The target is a GNAT family acetyltransferase from Halobacteria.

Target sequence: MRVSSAAFSDLDDLADLWVELAADQRSFGSHLRADANRTPIREALARHVAADGVLVAREEGTDGAEKNDGNDAEGPETGDIVGFVMFDIEAGAYEQDATRGMIRNLFVRPAYRDAGVGARLLAAAETALGDAGADTVALDVLADNDAARRFYRRHGYRPHRVELEKSMRNDTHSKEDR

Starting minibinder sequence: FKWKKKELVVLADREEKGIKVTIVYKDKDGEVVTYTERIKDDSFDIDISLDDDNILTVKYKNGSFTLKV

Modelled complex:
Amino acid sequence: MRVSSAAFSDLDDLADLWVELAADQRSFGSHLRADANRTPIREALARHVAADGVLVAREEGTDGAEKNDGNDAEGPETGDIVGFVMFDIEAGAYEQDATRGMIRNLFVRPAYRDAGVGARLLAAAETALGDAGADTVALDVLADNDAARRFYRRHGYRPHRVELEKSMRNDTHSKEDR
Amino acid sequence: FKWKKKELVVLADREEKGIKVTIVYKDKDGEVVTYTERIKDDSFDIDISLDDDNILTVKYKNGSFTLKV
């Protein structure tokens, strides 16, 4: 498993992975549609790639199998992307006493979870944000995503802000309202 | 798609009334810039070129535009 900066040639694969992430998050109550947002997320990914704000985890050696020469084709762009992290320095309209780094998305394909890929992506993003001047690193996790909450707690993250929502729907007859 | 000589990407997306062309690049000061142009064209037959003066030309069926990148 290798972690490296994403390139513009990765954008379509990253957009597909983000759509997969967004679809998974629906089970935890996310309001974001998945496929409908592929175009705007590809644009956001392009901006982040240009700013060196996307890191990818790749399988090693997989794409080189077609050549089978074993030495010249090895590079950071080989192999399928199995996870990514998207991050930036928070730009705000208000003056703050700390520079905040934001992790916007962290995703690892289900087949590669529990192999330390998420921790490697997180650590690499934290290093990059620190090098860019961040004093703190922050992120959002859906309240019902217990696994992600345990993961971030193990890596030193603590609640900073809590978002609350209340339904305003009278949903006693949803079959008729479809 | 990545374009030669200068790292940039040109994205084209169909909308109800045409095509949105989005160009993302770093300017000479290293700042990330997003430029968007909406064209009235029903096809994705768009030709893109970048010259030695860093002028990007986007040609489409009924017109063209340029951008210094």
């Amino acid at each position: 498993m290798r972690v490296s900066s994403a390139a513009f040639s990765d954008l379509d694969d990253l957009a597909d992975l983000w759509v997969e992430l967004a679809a998974d998050q629906r089970s935890f109550g996310s309001h974001l549609r998945a496929d409908a947002n592929r175009t705007p997320i590809r644009e956001a990914l392009a901006r982040h790639v240009a700013a060196d704000g996307v890191l990818v985890a790749r399988e090693e050696g997989t794409d080189g199998a077609e050549k089978n020469d074993g030495n010249d084709a090895e590079g950071p762009e080989t192999g399928d992307i199995v996870g990514f992290v998207m991050f930036d320095i928070e730009a705000g309209a208000y003056e703050q006493d700390a520079t905040r780094g934001m992790i916007r998305n962290l995703f690892v394909r289900p087949a590669y979870r529990d192999a330390g890929v998420g921790a490697r992506l997180l650590a690499a993003a934290e290093t990059a944000l620190g090098d860019a001047g961040a004093d703190t690193v922050a992120l959002d996790v859906l309240a019902d995503n217990d696994a992600a909450r345990r993961f971030y707690r193990r890596h030193g993250y603590r609640p900073h802000r809590v978002e609350l929502e209340k339904s305003m729907r009278n949903d006693t007859h949803s079959k008729e309202d479809r | 798609f990545k374009w030669k000589k200068k790292e940039l990407v040109v994205l084209a997306d169909r909308e109800e009334k045409g095509i949105k062309v989005t160009i993302v690049y770093k300017d000479k000061d290293g700042e990330v810039v997003t430029y968007t142009e909406r064209i009235k064209d029903d096809s994705f037959d768009i030709d893109i070129s970048l010259d030695d003066d860093n002028i990007l030309t986007v040609k489409y069926k009924n017109g063209s535009f340029t951008l210094k990148v």

Every structure and effect described here comes from a computed prediction of the interface, not from measurement.

Problem 1. Does the p.Val24Trp variant of the starting binder gain or lose affinity for the target?

Solution. It is predicted to lose a great deal. Binder Val24, on strand 3, rests against Ala46 and Arg47 in a target helix. With tryptophan there, the binder has no reliable placement, which suggests that the bulky indole does not fit between strand and helix. The starting design remains the best design so far.

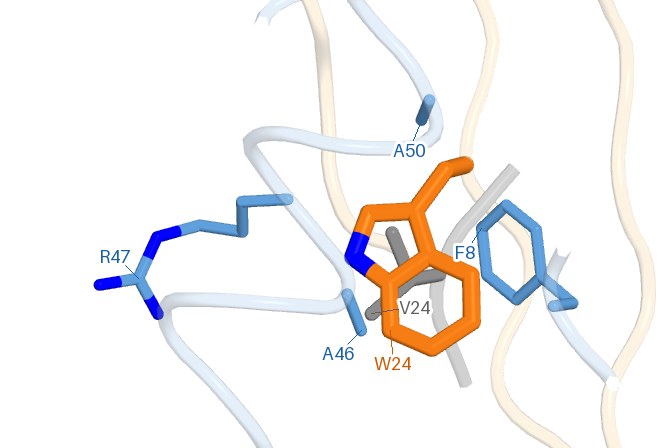
Close-up of p.Val24Trp, with the old side chain in gray, the new one in orange, and target Phe8, Ala46, Arg47 and Ala50 in blue. Only one of the repeated predictions is pictured each time, with dashes for its possible hydrogen bonds; the discussion ignores those that don't recur across predictions.

Problem 2. Is p.Val24Leu likely to strengthen binding?

Solution. No, it is expected to weaken binding greatly. Valine's fit against target Ala46 and Arg47 again gives way to an uncertain pose. Leucine is only one carbon larger, so the space may be tight, or valine's beta branching may help to support the strand. Val24 stays.

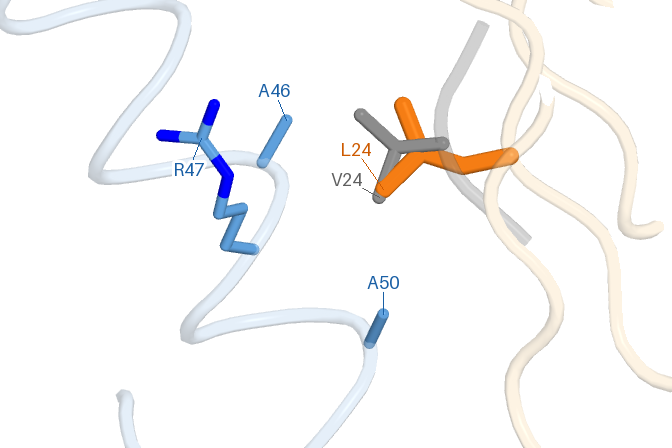
The p.Val24Leu edit beside target Ala46, Arg47 and Ala50.

Problem 3. Rank p.Asp13Leu against the best design so far: which binds more strongly?

Solution. The best design so far does, by a wide predicted margin. Binder Asp13, on strand 2, touches and hydrogen-bonds to target Thr39 and forms a salt bridge with target Arg42. Leucine can make neither polar interaction, and the variant cannot be placed with confidence. Those interactions probably outweigh any repulsion between the aspartate and nearby target Glu43. Asp13 is kept.

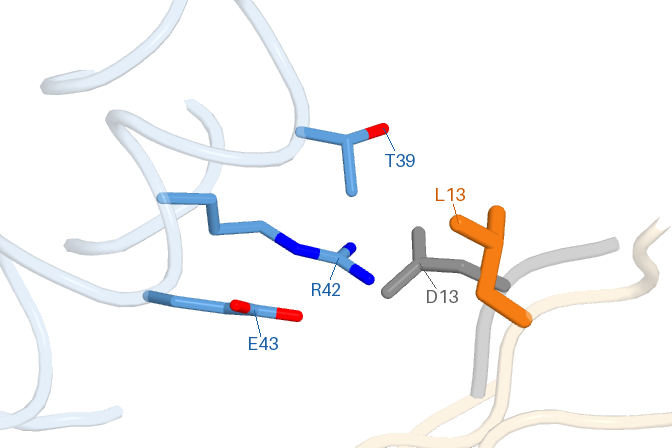
The p.Asp13Leu edit with target Thr39, Arg42 and Glu43.

Problem 4. Would the p.Glu7Tyr variant outcompete the best design so far for the target?

Solution. Plausibly not; the predictions look evenly matched. Binder Glu7 lies in a loop and only grazes target Phe8, and tyrosine does the same. An aromatic ring seems to add little when it is not held against a partner. The edit is not carried forward.

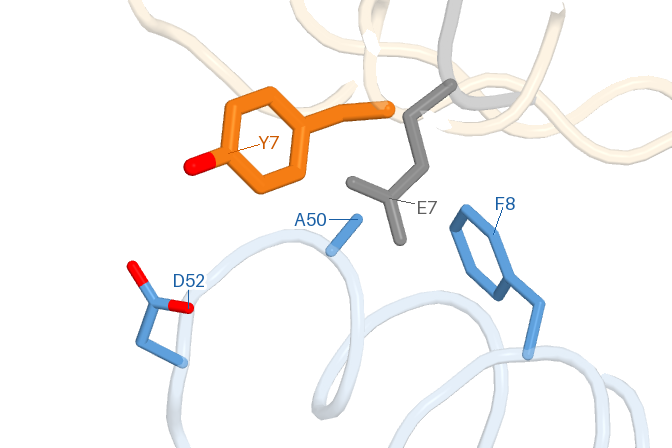
The p.Glu7Tyr edit with target Phe8, Ala50 and Asp52.

Problem 5. What verdict would you give p.Thr22Lys for binding the target?

Solution. Unfavourable; predicted binding goes down. Binder Thr22, on strand 3, hardly reaches target Glu43, whereas lysine lies against it and forms a salt bridge. However, binder Leu11 loses its contact with target Arg42. Binder Lys20 already pairs with that glutamate, so a second positive charge may bring too little to offset the loss. This step leaves the design unchanged.

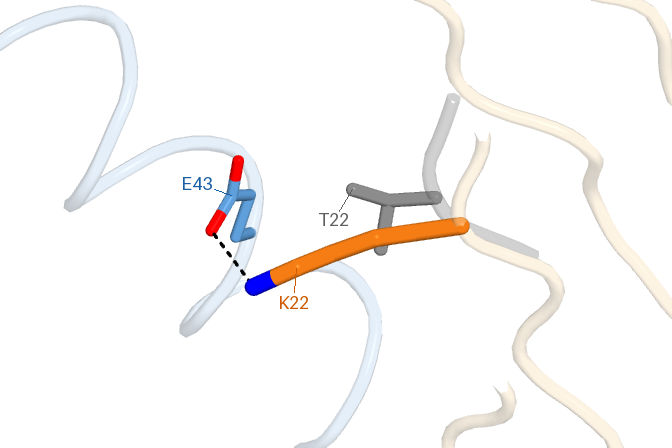
The p.Thr22Lys edit beside target Glu43.

Problem 6. Does the p.Lys20Phe variant gain or lose affinity for the target?

Solution. It loses predicted affinity. Binder Lys20, on strand 3, makes a salt bridge with target Glu43 that phenylalanine cannot supply. The missing charge is a plausible cause, although the variant's pose is too uncertain to show what the ring does. Lys20 stays.

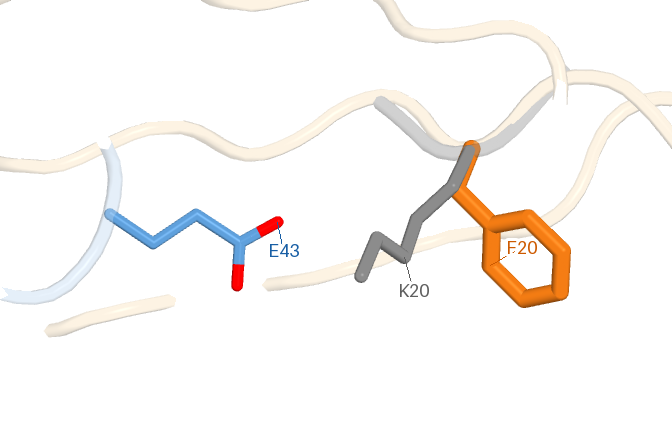
The p.Lys20Phe edit near target Glu43, with the variant laid onto the earlier design's pose.

Problem 7. Is p.Leu11Ile likely to strengthen binding?

Solution. No, modelled binding weakens. Binder Leu11, on strand 2, lies against target Arg42 and Glu43, whose side chains offer nonpolar carbons beneath their charged tips. The isoleucine variant has no dependable pose. Because the two residues are isomers, the cause is probably shape, with isoleucine branching closer to the backbone. Leucine is kept.

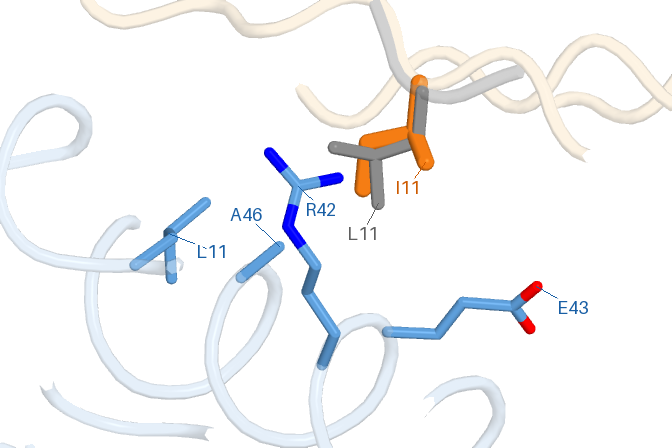
The binder's p.Leu11Ile edit with target Leu11, Arg42, Glu43 and Ala46.

Problem 8. Rank p.Lys4Tyr against the best design so far: which binds more strongly?

Solution. The variant is predicted to be far stronger. Binder Lys4, on strand 1, has no lasting contact with the target, while tyrosine settles against target Phe8 and Ser9. Binder Lys2 also gains packing with target Leu11 and a salt bridge with target Asp12, although binder Val9 loses touch with target Leu11. The broad ring may anchor strand 1 to this helical patch. The variant becomes the best design so far.

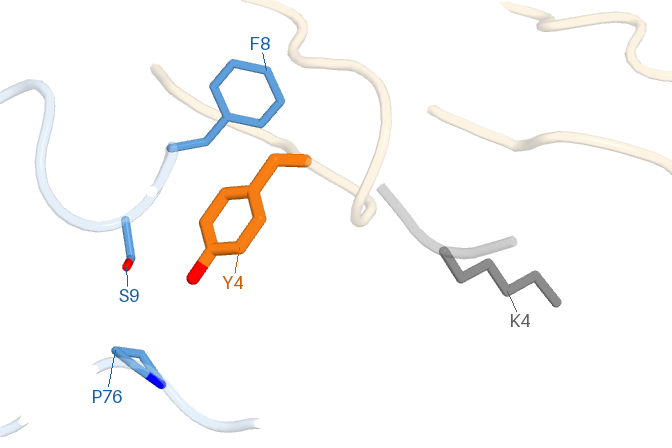
The p.Lys4Tyr edit with target Phe8, Ser9 and Pro76, the old binder laid onto the new pose.

Problem 9. Would the p.Val32Met variant outcompete the best design so far?

Solution. No, it is expected to lose heavily. Binder Val32, on strand 4, sits against target Arg47, Ala50 and Ala51, and with methionine no trustworthy arrangement of the complex emerges. Alanines let a partner come close to a helix, so a compact side chain probably suits this surface better than a long, flexible one. Val32 stays.

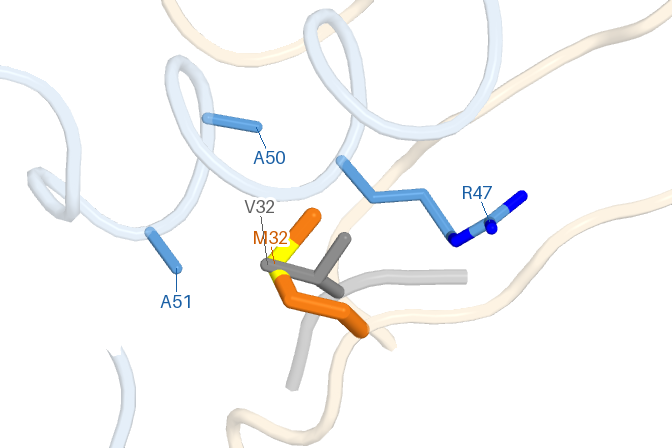
The p.Val32Met edit beside target Arg47, Ala50 and Ala51.

Problem 10. What verdict would you give p.Tyr4Val?

Solution. Unfavourable; computed binding falls. Binder Tyr4 covers both Phe8 and Ser9 of the target, but valine keeps only Phe8, and binder Leu11 loses its packing against target Arg42. Hydrophobicity alone seems unable to replace the reach of the tyrosine ring. Tyr4 is retained.

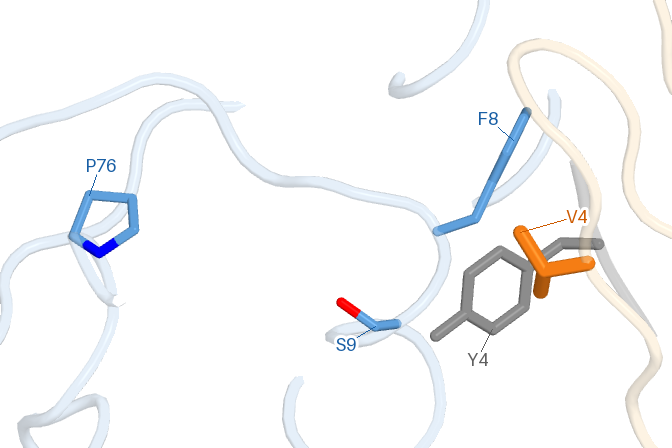
The p.Tyr4Val edit with target Phe8, Ser9 and Pro76.

Problem 11. Does the p.Lys6Tyr variant gain or lose affinity for the target?

Solution. It is predicted to lose affinity. Binder Lys6, in a loop, brushes target Phe8 and Glu74, while tyrosine brushes only Phe8. The variant also recovers a salt bridge seen in the starting design, between binder Lys26 and target Asp52. These contacts do not clearly explain the decline. Lys6 stays.

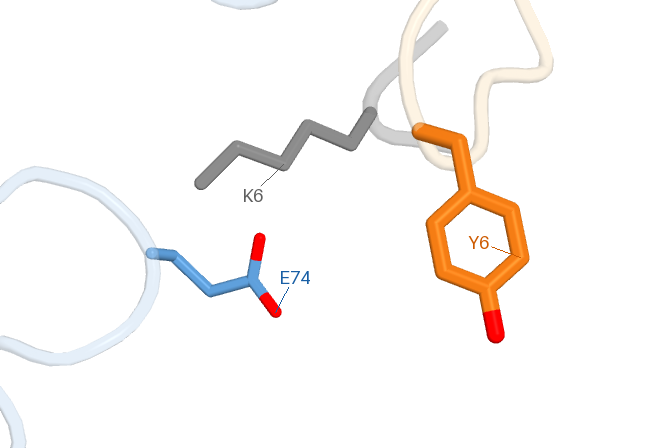
The p.Lys6Tyr edit with target Glu74.

Problem 12. Is p.Leu11Phe likely to strengthen binding?

Solution. No, the prediction is for weaker binding. Phenylalanine keeps the binder leucine's contacts with target Arg42 and Glu43 and adds target Leu11 and Ala46. Binder Val9 regains target Leu11, and binder Lys26 hydrogen-bonds to the backbone of target Ala50. Meanwhile, binder Lys2 loses its hydrogen bond to the backbone of target Phe8 and its packing with target Leu11. The larger ring may shift how the binder sits, so added contacts need not mean a better fit. The edit is dropped.

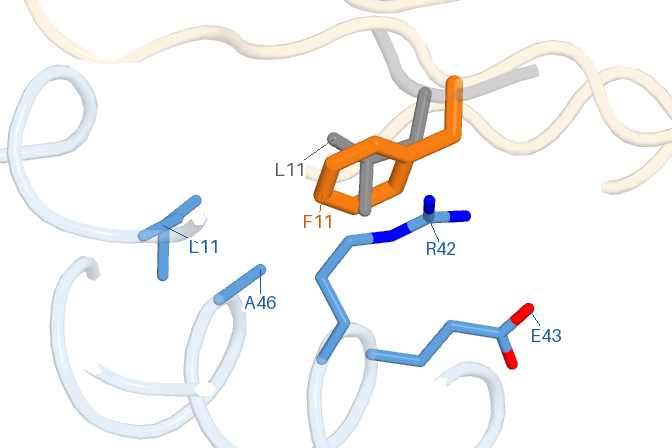
The binder's p.Leu11Phe edit among target Leu11, Arg42, Glu43 and Ala46.

Problem 13. Rank p.Lys2Leu against the best design so far: which binds more strongly?

Solution. The variant appears stronger in the prediction. Binder Lys2, on strand 1, hydrogen-bonds to the target backbone at Phe8 and Ser9, leans on target Leu11 and pairs with target Asp12. Leucine only skims target Phe8, Leu11 and Asp12, so the contacts do not account for the gain. Possibly, immobilizing lysine and stripping water from its charge costs more than its interactions repay. The edit joins Tyr4 in the best design so far.

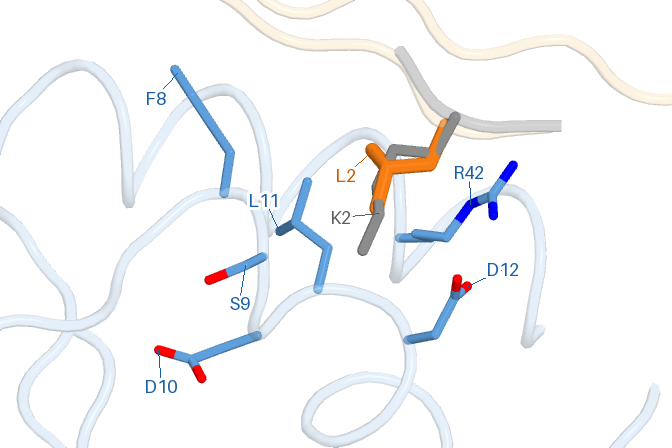
The p.Lys2Leu edit with target Phe8, Ser9, Asp10, Leu11, Asp12 and Arg42.

Problem 14. Would the p.Lys20Glu variant outcompete the best design so far?

Solution. No, it is predicted to lose. The salt bridge from binder Lys20 to target Glu43 is replaced by two neighbouring negative charges. Together with the phenylalanine variant in step 6, this suggests that the positive charge itself is useful here. Lys20 is kept.

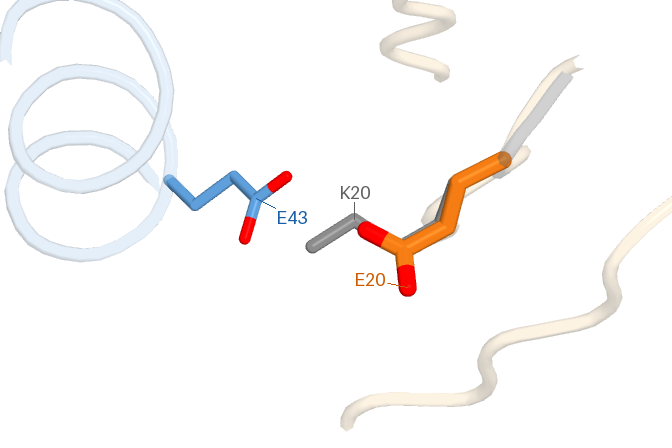
The p.Lys20Glu edit near target Glu43, with the old binder laid onto the new pose.

Problem 15. What verdict would you give p.Thr22Phe?

Solution. Favourable; modelled binding goes up. Where binder Thr22 scarcely meets target Glu43, phenylalanine lies against it. Packing with target Arg47 also passes from binder Val32 to binder Thr34 on strand 4. Lysine reaches the same glutamate in step 5 and fares worse than threonine, so the benefit may come from an uncharged, flat ring covering the glutamate's carbon chain. The edit is carried forward.

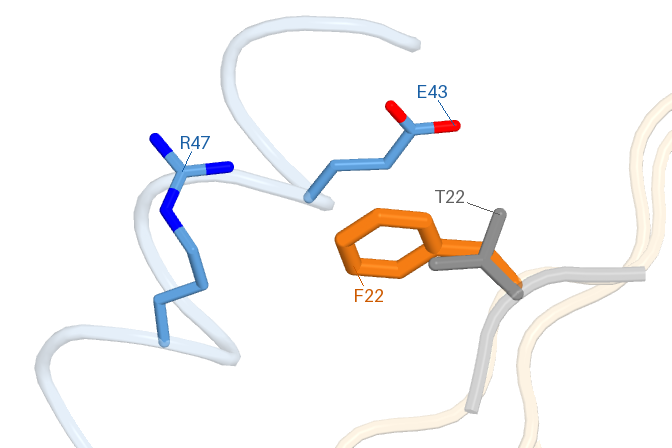
The p.Thr22Phe edit beside target Glu43 and Arg47.

Problem 16. Does the p.Leu2Arg variant gain or lose affinity for the target?

Solution. Its computed affinity drops. Binder Leu2 makes only glancing contact with target Phe8, Leu11, Asp12 and Arg42. Arginine presses against target Ser9 and Leu11 and restores the salt bridge to target Asp12. As with lysine, the contacts do not explain the ranking, though confining a long, charged side chain may again be costly. Leu2 stays.

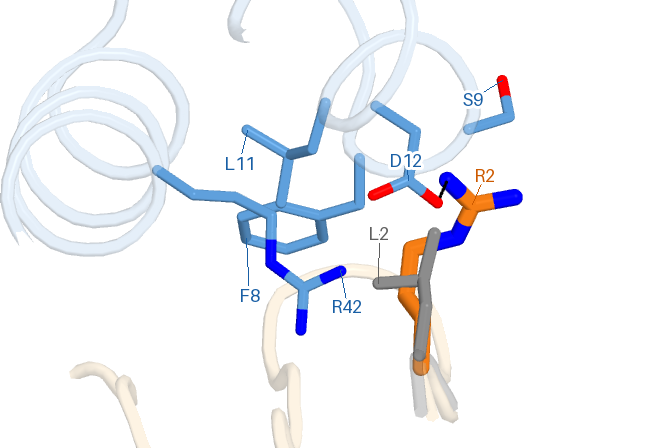
The p.Leu2Arg edit with target Phe8, Ser9, Leu11, Asp12 and Arg42.

The best design overall is p.Lys2Leu + p.Lys4Tyr + p.Thr22Phe. It is predicted to bind far better than the starting design, and its interface is modelled with confidence.

Final sequence: FLWYKKELVVLADREEKGIKVFIVYKDKDGEVVTYTERIKDDSFDIDISLDDDNILTVKYKNGSFTLKV

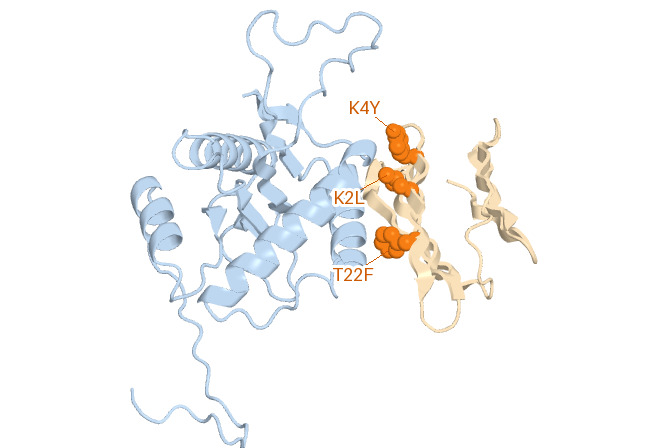
The whole final complex, with the target in pale blue, the binder in pale orange, and the side chains that differ from the start as orange spheres.

For this target, the predictions favour a binder that lays its strands across two helical patches. At the patch around target Phe8 and Ser9, they favour tyrosine at binder position 4, which gives the largest gain, with binder Val9 also resting on Phe8. At binder position 2, they prefer leucine to lysine or arginine, even though both charged residues pair with target Asp12.

Along the target helix from Thr39 to Ala51, they favour two charge pairs: binder Asp13 with target Arg42, supported by a hydrogen bond to target Thr39, and binder Lys20 with target Glu43. Beside these, nonpolar side chains do best, with binder Leu11 against target Arg42 and Glu43, and binder Phe22 against the same glutamate. The target's Ala46, Ala50 and Ala51 are best met by compact valines at binder positions 24 and 32. Binder Thr34 against target Arg47 and a backbone hydrogen bond from binder Phe1 to target Arg42 complete the modelled interface, though neither position is tested by an edit.

The predictions weigh most heavily against enlarging either of those valines or replacing binder Asp13 with leucine. They also disfavour isoleucine or phenylalanine at binder position 11, loss of the positive charge at 20, and lysine at 22. In the binder's loop, tyrosine brings no predicted benefit at position 7 and weakens predicted binding at position 6.